The starting design is an 86-residue helical minibinder that sits against an Impact N-terminal domain-containing protein from the Parcubacteria group. Its first helix makes most of the contacts, with help from the third and a little from the fourth. All structures and binding effects described here come from computation, with no measurement behind them.

Target, possibly one domain of the full protein: MNIIKNEKSSQVEAKHSKFLGFAFYVDKSEQVKAILESFEAKYQGAKHIVYAYRFLEGGVLREKFDNDKEPVGSAGQPILYLLQKKEVMNCLIVVVRYFGGTLLGTGGLVRAYTAAAQGTLEENL

Starting binder: SEDDASWEGFATVVDAFEMMLRGKDEEATKRKIREILKKLPVQTLRVAKDLAEYFVDLMEKSGAERHKRKFEAVLEVVKEVLGEAE

Modelled complex:
């Protein structure tokens, strides 16, 4: 089980789209709600605000992802898979995407979202 | 690296699913997917198999029958190619 050392951020650019990654320590559902509400307010103009989390709350495992209207499997699912694969606990990753005018295709989206998420975890576990 | 194989496996399954969803001829689409899969490392194919199985289960539990059938088609081709590669 790995806990993030810092609430790190990252940036990835692909086909002129920008992907801003953010990792947060969380151990309560109310923390997740507050963070997501702040992102909706702060990152207006974003095409998508995607997230995934994995944490224990009162001994209960909470896991979720949200693609925010990206294609099935292209965004939130890879991020949750990353958290599971690296055995990360008590973490919320949010990735904000600004569309850059060039379509990426679903495989390109997977790569960009996972790169942003990985950047928040690099040297941070 | 292992992380690269995982992301390539994920991208592969999602790309193949989209091809199955948009394709008009299932058998022709499967042949195209098969040619793509043959060029991948065995470890990437193993990840792709696990992910296709994960998605089939997810679609079944959510009642998304059309999507489930498309992931099943992807899984079938992945299994076939993986079996040939040992």
């Amino acid at each position: 089980m790995n806990i993030i050392k810092n609430e790190k951020s990252s940036q990835v650019e692909a086909k002129h789209s920008k992907f801003l990654g953010f990792a947060f320590y969380v151990d309560k559902s109310e923390q997740v709600k507050a963070i997501l509400e702040s992102f909706e307010a702060k990152y207006q103009g974003a095409k998508h605000i995607v997230y995934a989390y994995r944490f224990l709350e009162g001994g209960v495992l909470r896991e979720k992802f949200d693609n925010d209207k990206e294609p099935v499997g292209s965004a939130g699912q890879p991020i949750l898979y990353l958290l599971q694969k690296k055995e990360v606990m008590n973490c919320l990753i949010v990735v904000v995407r600004y569309f850059g005018g060039t379509l990426l295709g679903t495989g390109g989206l997977v790569r960009a979202y996972t790169a942003a998420a990985q950047g928040t975890l690099e040297e941070n576990l | 690296s292992e992380d690269d194989a995982s992301w390539e496996g994920f991208a592969t399954v999602v790309d193949a699913f989209e091809m199955m969803l948009r394709g008009k001829d299932e058998e022709a689409t499967k042949r195209k997917i098969r040619e793509i899969l043959k060029k991948l490392p065995v470890q990437t194919l193993r990840v792709a198999k696990d992910l296709a199985e994960y998605f089939v289960d997810l679609m079944e539990k959510s009642g998304a029958e059309r999507h489930k059938r498309k992931f099943e088609a992807v899984l079938e081709v992945v299994k076939e190619v993986l079996g040939e590669a040992e």

Along binder helix 1, Phe10 rests against target Gln77, Pro78, Tyr81 and Val110, while Val14 and Phe17 meet the target loop containing Val72 and Gly73. Binder Asp3 and Glu8 form salt bridges with target Lys86 and Arg111, respectively. Every swap below is in the binder and is made on the running best, which is initially this design.

Step 1 is Tyr54Trp, at a helix 3 position where tyrosine has no lasting contact with the target. Predicted affinity increases, and this becomes the running best. The tryptophan lies against target Gln77, Leu80 and Tyr81 and hydrogen-bonds to Gln84. Its larger ring probably reaches a helical surface that tyrosine could not cover.

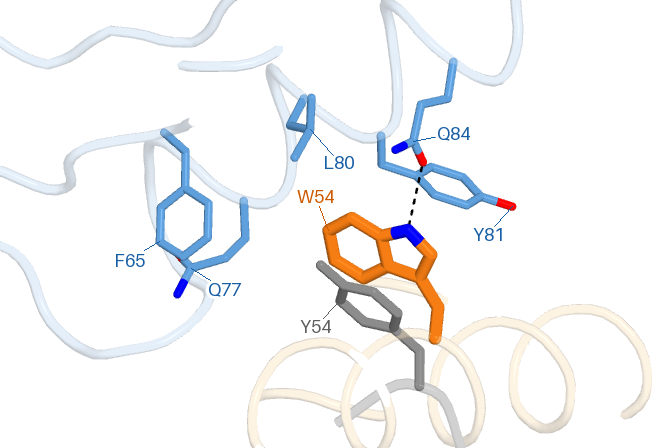
Tyr54Trp, with the old side chain in gray, the new one in orange, and target residues including Gln77, Leu80, Tyr81 and Gln84 in blue. The close-ups each come from a single predicted structure, whose polar contacts are dashed; the text follows the consensus of the predictions, so the two can differ.

Step 2, Phe55His, changes a ring that contacts target Gly73 and Gln77. Predicted affinity is about the same, so phenylalanine stays. Histidine only grazes those two residues, which suggests that close packing here contributes little.

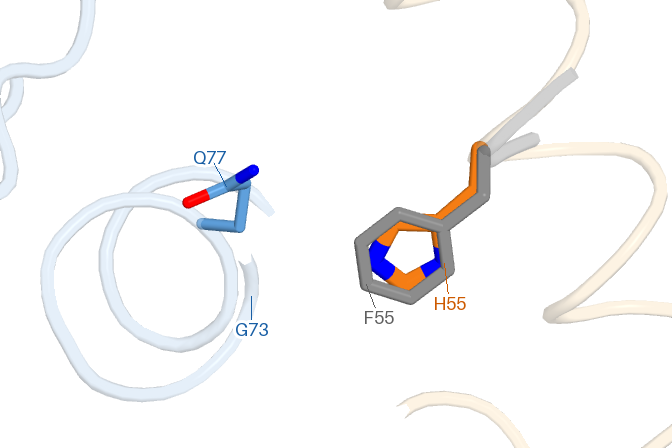
Phe55His beside target Gly73 and Gln77.

Step 3 tries Val14Thr, where valine sits against target Gly73 and Thr106. Predicted affinity decreases, and the swap is dropped. The variant cannot be placed reliably on the target, so its contacts are unknown. Threonine has nearly the shape of valine but trades a methyl for a hydroxyl, which may be costly to bury.

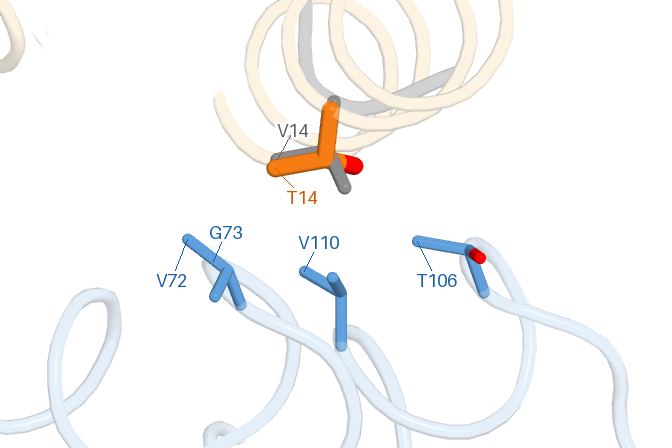
Val14Thr with target Val72, Gly73, Thr106 and Val110.

In step 4, Phe10Asp replaces the ring nestled among target Gln77, Pro78, Tyr81 and Val110. The result is a large decrease in predicted affinity, and phenylalanine is retained. No dependable binding arrangement emerges. A short, charged side chain would likely leave this patch uncovered while paying to shed its water.

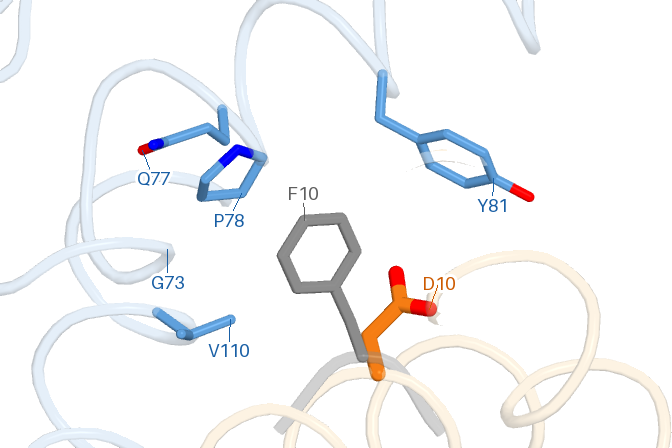
Phe10Asp, overlaid on the earlier design's pose, among target Gln77, Pro78, Tyr81 and Val110.

Step 5 is Glu18His, further along helix 1, where glutamate hydrogen-bonds to target Thr106. Predicted affinity increases sharply, and the swap is carried forward. Histidine contacts target Pro71, Val72 and Thr106 and hydrogen-bonds to the Val72 backbone, although binder Val14 loses touch with Thr106. The imidazole seems to suit this loop by offering both a flat packing surface and a polar nitrogen.

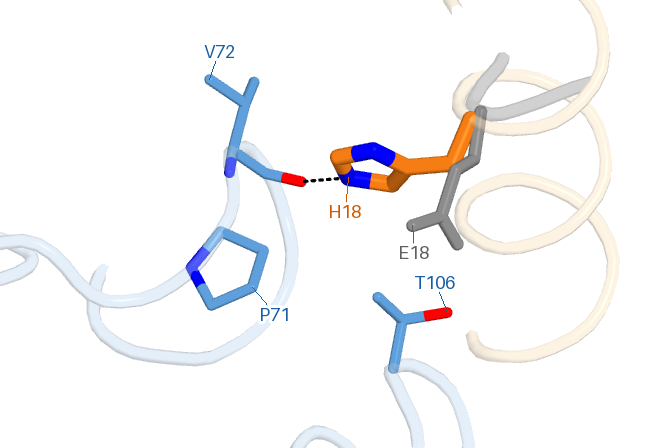
Glu18His next to target Pro71, Val72 and Thr106.

Step 6, Ser6Arg, lengthens a helix 1 residue that has no consistent target contact. Predicted affinity holds level, so serine remains. Arginine does reach target Tyr81, but the cost of ordering such a flexible chain may cancel the benefit.

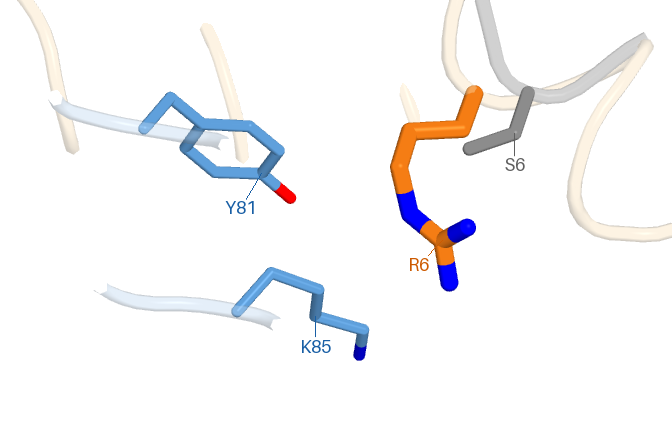
Ser6Arg near target Tyr81 and Lys85.

Step 7 is Phe10Ile + Leu58Val. The phenylalanine covers target Gln77, Pro78, Tyr81 and Val110, and the leucine, in helix 3, meets target Phe65. Together the swaps decrease predicted affinity, and neither is kept. Isoleucine loses the Gln77 contact, and valine hardly reaches Phe65. Both are smaller than what they replace, so lost packing is plausible, but their shares cannot be separated.

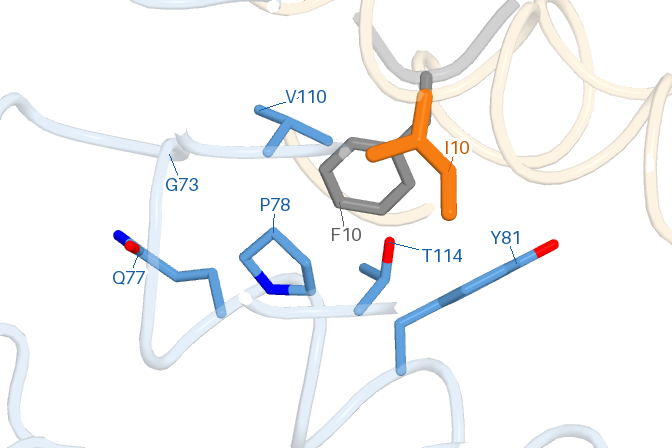
Phe10Ile among target Gln77, Pro78, Tyr81 and Val110.

Step 8, Ala11Leu + Phe55Glu, alters an alanine lying against target Gly107 and Val110 and a ring lying against target Gly73 and Gln77. Predicted affinity decreases steeply, and the pair is discarded. The model gives no trustworthy placement. Leucine may crowd a tight spot, glutamate may bring charge to a poorly hydrated one, or both may happen.

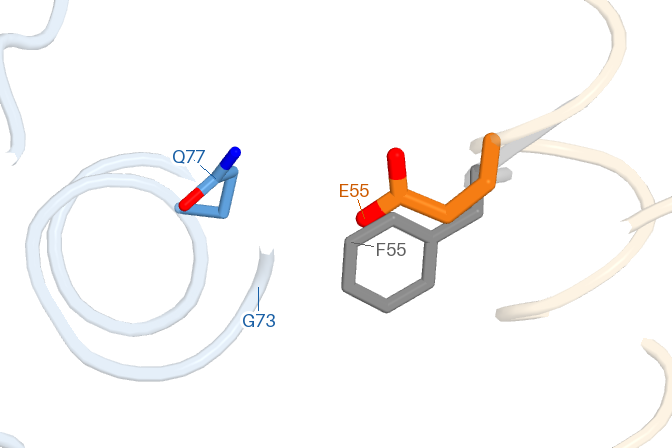
Phe55Glu, with the variant superimposed on the earlier design's pose, beside target Gly73 and Gln77.

Step 9 makes Glu2Leu at the start of helix 1, where glutamate has no regular partner on the target. There is no appreciable change in predicted affinity, and the running best stands. Leucine touches target Tyr81, Leu82 and Lys85. However, binder Val14 loses target Val110, and binder Asp15 loses its hydrogen bond to the target Gly107 backbone, so gains and losses may offset each other.

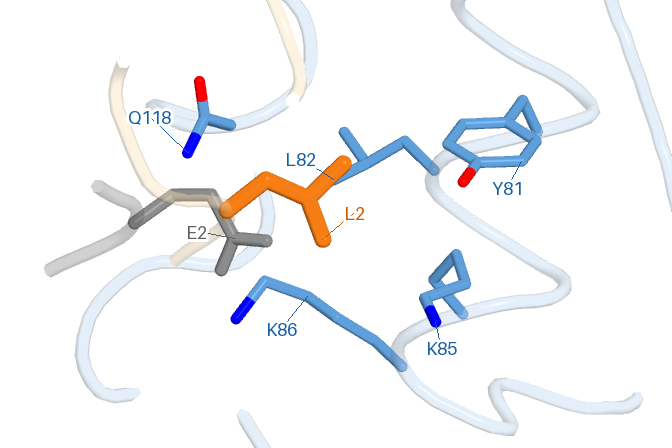
Glu2Leu with target Tyr81, Leu82 and Lys85.

Step 10 is Val14Asn, with the valine now contacting target Gly73 and Val110. Predicted affinity decreases greatly, so valine stays. Asparagine keeps only the Gly73 contact. Taken with the threonine result, this suggests that the site prefers a nonpolar side chain.

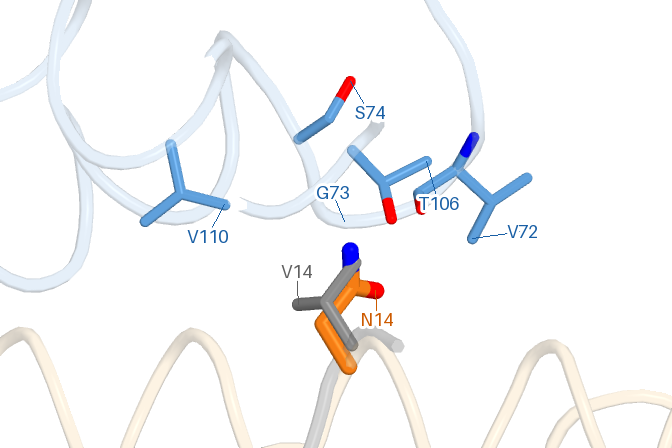
Val14Asn near target Gly73, Thr106 and Val110.

Step 11, Phe17Trp, enlarges the ring resting on target Val72. A large decrease in predicted affinity follows, and the swap is set aside. Tryptophan still touches Val72, and the binder even gains contacts elsewhere, with target Gln118 and Arg111. The contacts do not explain the loss, though the bulkier ring might fit awkwardly by the loop.

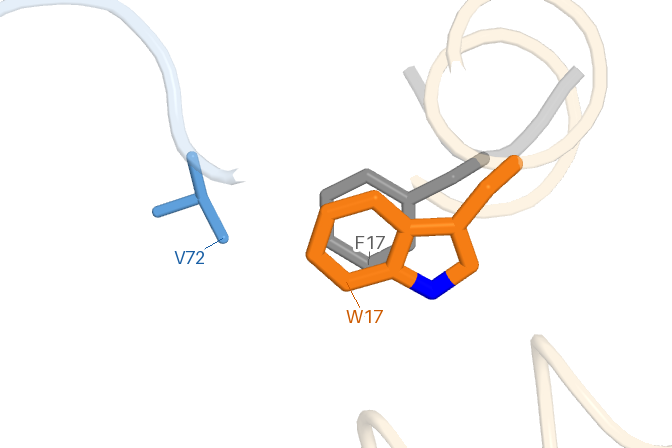
Phe17Trp against target Val72.

Step 12 combines Phe10Tyr + Phe17Trp, changing the ring on target Gln77, Pro78, Tyr81 and Val110 and the ring on target Val72. Predicted affinity decreases sharply, and both phenylalanines remain. Tyrosine loses Gln77, while tryptophan keeps Val72. Since Phe17Trp alone is enough for a large loss, this says little about the tyrosine.

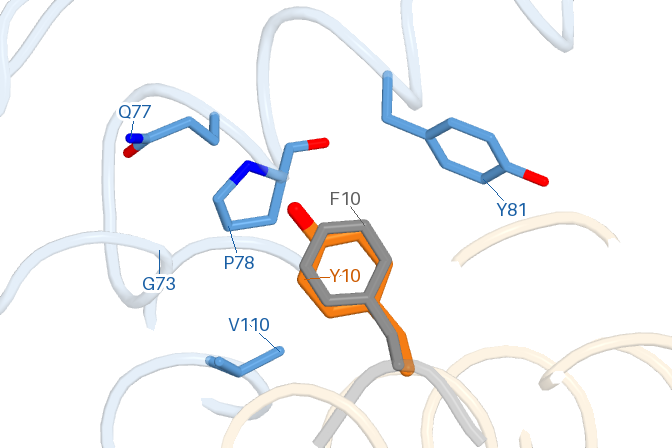
Phe10Tyr among target Gln77, Pro78, Tyr81 and Val110.

In step 13, His18Asp replaces the histidine that touches target Pro71, Val72 and Thr106 and bonds to the Val72 backbone. This decreases predicted affinity, so histidine is kept. Aspartate merely brushes Thr106, and the missing ring packing and hydrogen bond are the likely cause.

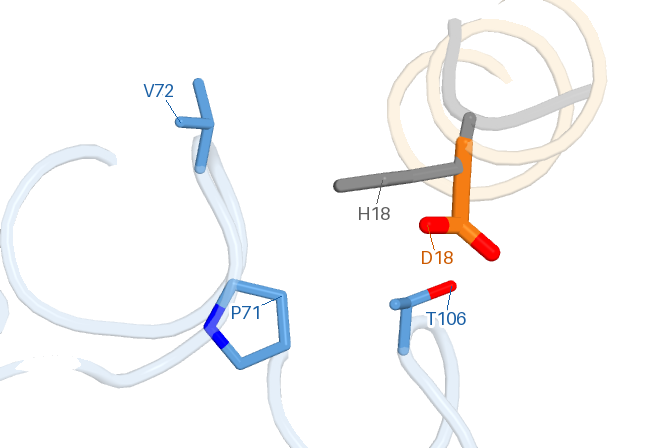
His18Asp beside target Pro71, Val72 and Thr106.

Step 14 is Leu51Ala + Phe55Leu, both in helix 3. The original leucine contacts target Tyr81, and the phenylalanine contacts target Gly73 and Gln77. Predicted affinity increases, and both swaps join the running best. Alanine scarcely meets Tyr81, the new leucine keeps Gln77, and the salt bridge from binder Glu8 to target Arg111 reappears. Smaller side chains may let the helices settle more comfortably, but neither swap can be credited alone.

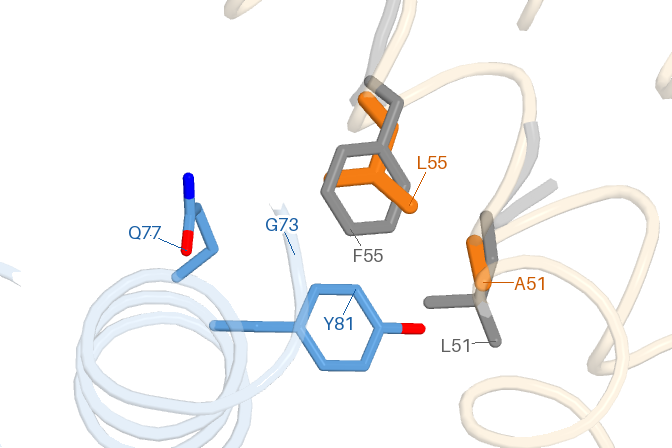
Leu51Ala + Phe55Leu with target Gly73, Gln77 and Tyr81.

Step 15, Glu8Gln, removes the charge that pairs with target Arg111. Predicted affinity is essentially unchanged, and glutamate stays. Glutamine makes no persistent target contact, so the salt bridge appears to be worth little, as is common for charge pairs exposed to water.

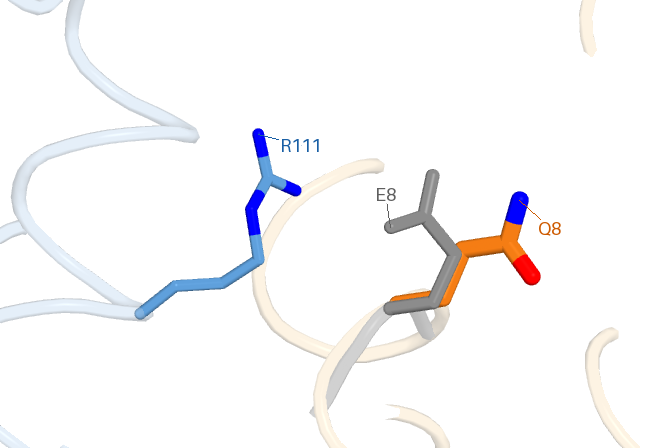
Glu8Gln near target Arg111.

Step 16 tries Phe71Leu in helix 4, where the ring now only skims target Val72. With predicted affinity about level, the swap is not adopted. Leucine has no stable target contact, while binder His67 meets Val72 and binder Asp3 pairs with target Lys86. Position 71 looks peripheral to the interface.

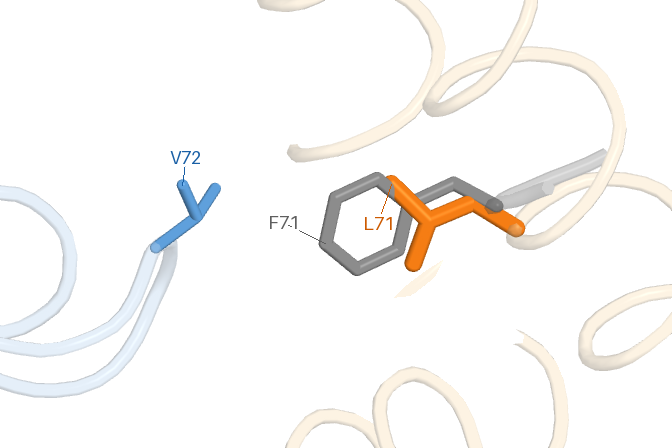
Phe71Leu near target Val72.

Step 17 is Asp4Leu, at an early helix 1 position without a sustained target contact. Predicted affinity barely moves, leaving the running best as it is. Leucine finds no partner either, so its added hydrophobic surface presumably goes unused.

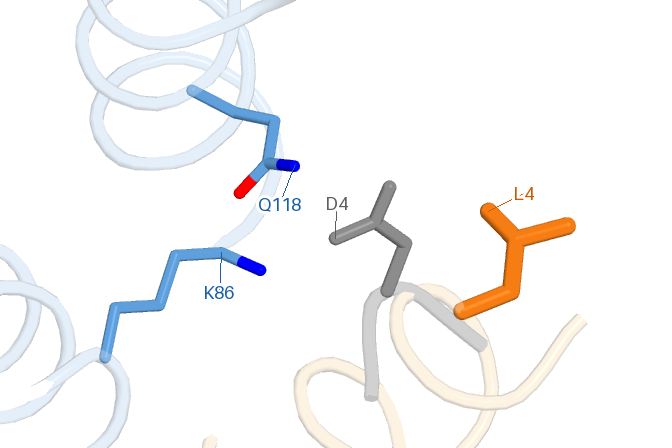
Asp4Leu with target Lys86 and Gln118.

Step 18, Trp7Val, replaces a helix 1 ring that at this point contacts target Pro78, Tyr81, Leu82 and Thr114. Predicted affinity increases, and valine is carried forward. It sits against target Arg111 and Thr114, while binder Asp3 bridges to target Lys86 and binder Phe10 picks up contact with target Gln77. Removing bulk may help the neighboring residues seat, even though valine itself touches less.

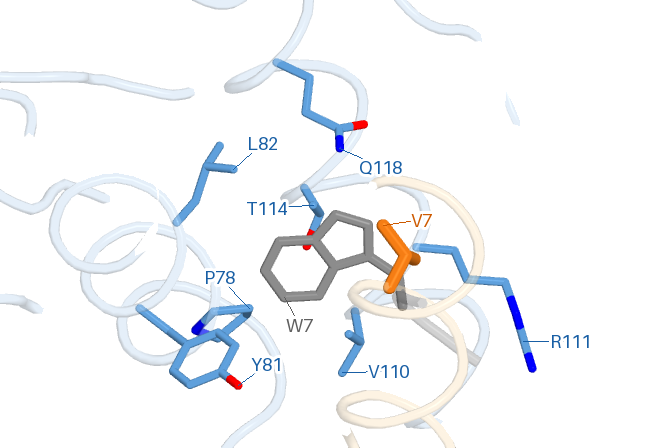
Trp7Val among target Pro78, Tyr81, Leu82, Arg111 and Thr114.

Step 19 is Phe10Tyr + His18Leu. The phenylalanine contacts target Gln77, Pro78, Tyr81 and Val110, and the histidine contacts target Pro71 and Thr106 and bonds to the Val72 backbone. Predicted affinity decreases by a wide margin, and the pair is dropped. Tyrosine trades Gln77 for a hydrogen bond to the target Gly73 backbone, and leucine retains only Thr106. Binder Ala11 also loses target Gly107, and binder Asp15 its bond to Thr106. Losing histidine's hold on the loop would fit the His18Asp result, but tyrosine may contribute too.

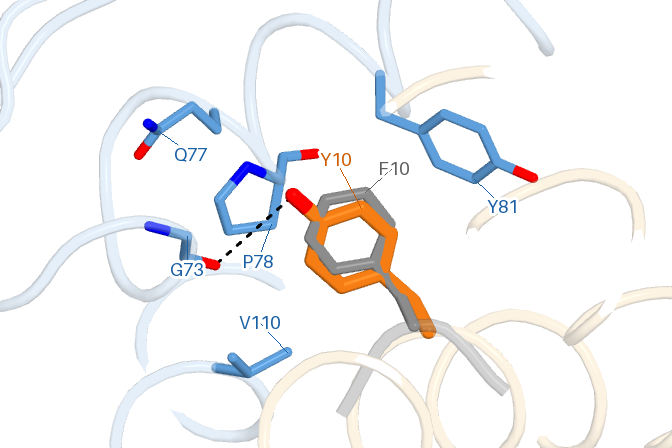
Phe10Tyr with target Gly73, Gln77, Pro78, Tyr81 and Val110.

The best design overall is the one from step 18, carrying Trp7Val + Glu18His + Leu51Ala + Tyr54Trp + Phe55Leu. Its predicted affinity is far higher than that of the start, and its interface is modelled with confidence.

Its sequence: SEDDASVEGFATVVDAFHMMLRGKDEEATKRKIREILKKLPVQTLRVAKDAAEWLVDLMEKSGAERHKRKFEAVLEVVKEVLGEAE

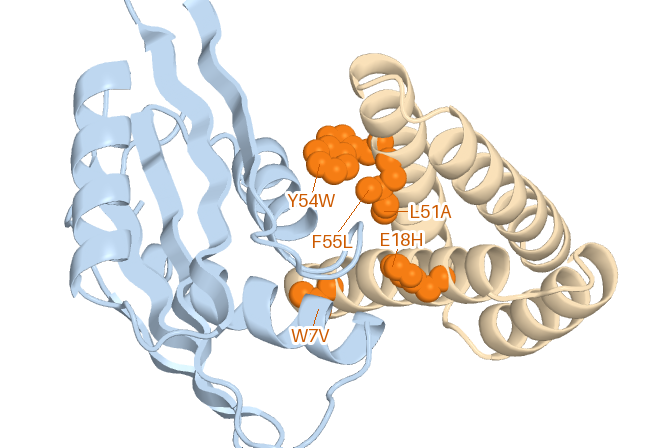
The whole final complex, with the target in pale blue, the binder in pale orange and the side chains that differ from the start as orange spheres.

For this target, the predictions favor a nonpolar stripe along binder helix 1: phenylalanine at 10 over target Pro78, Tyr81 and Val110, valine at 14 by target Gly73, and phenylalanine at 17 on target Val72. They also favor two rings that both pack and hydrogen-bond, histidine at 18 against the target's Pro71 and Val72 loop, and tryptophan at 54 along the target helix from Gln77 to Gln84. Nearby, modest side chains do well, with valine at 7 and the combination of alanine at 51 and leucine at 55. The swaps tried at binder positions 2, 4, 6, 8 and 71 make little predicted difference.

The predictions argue against aspartate at 10 or 18, polar side chains at 14 and tryptophan at 17. On the weaker evidence of paired swaps, they also argue against shrinking 10 and 58 together, combining tyrosine at 10 with leucine at 18, or combining leucine at 11 with glutamate at 55.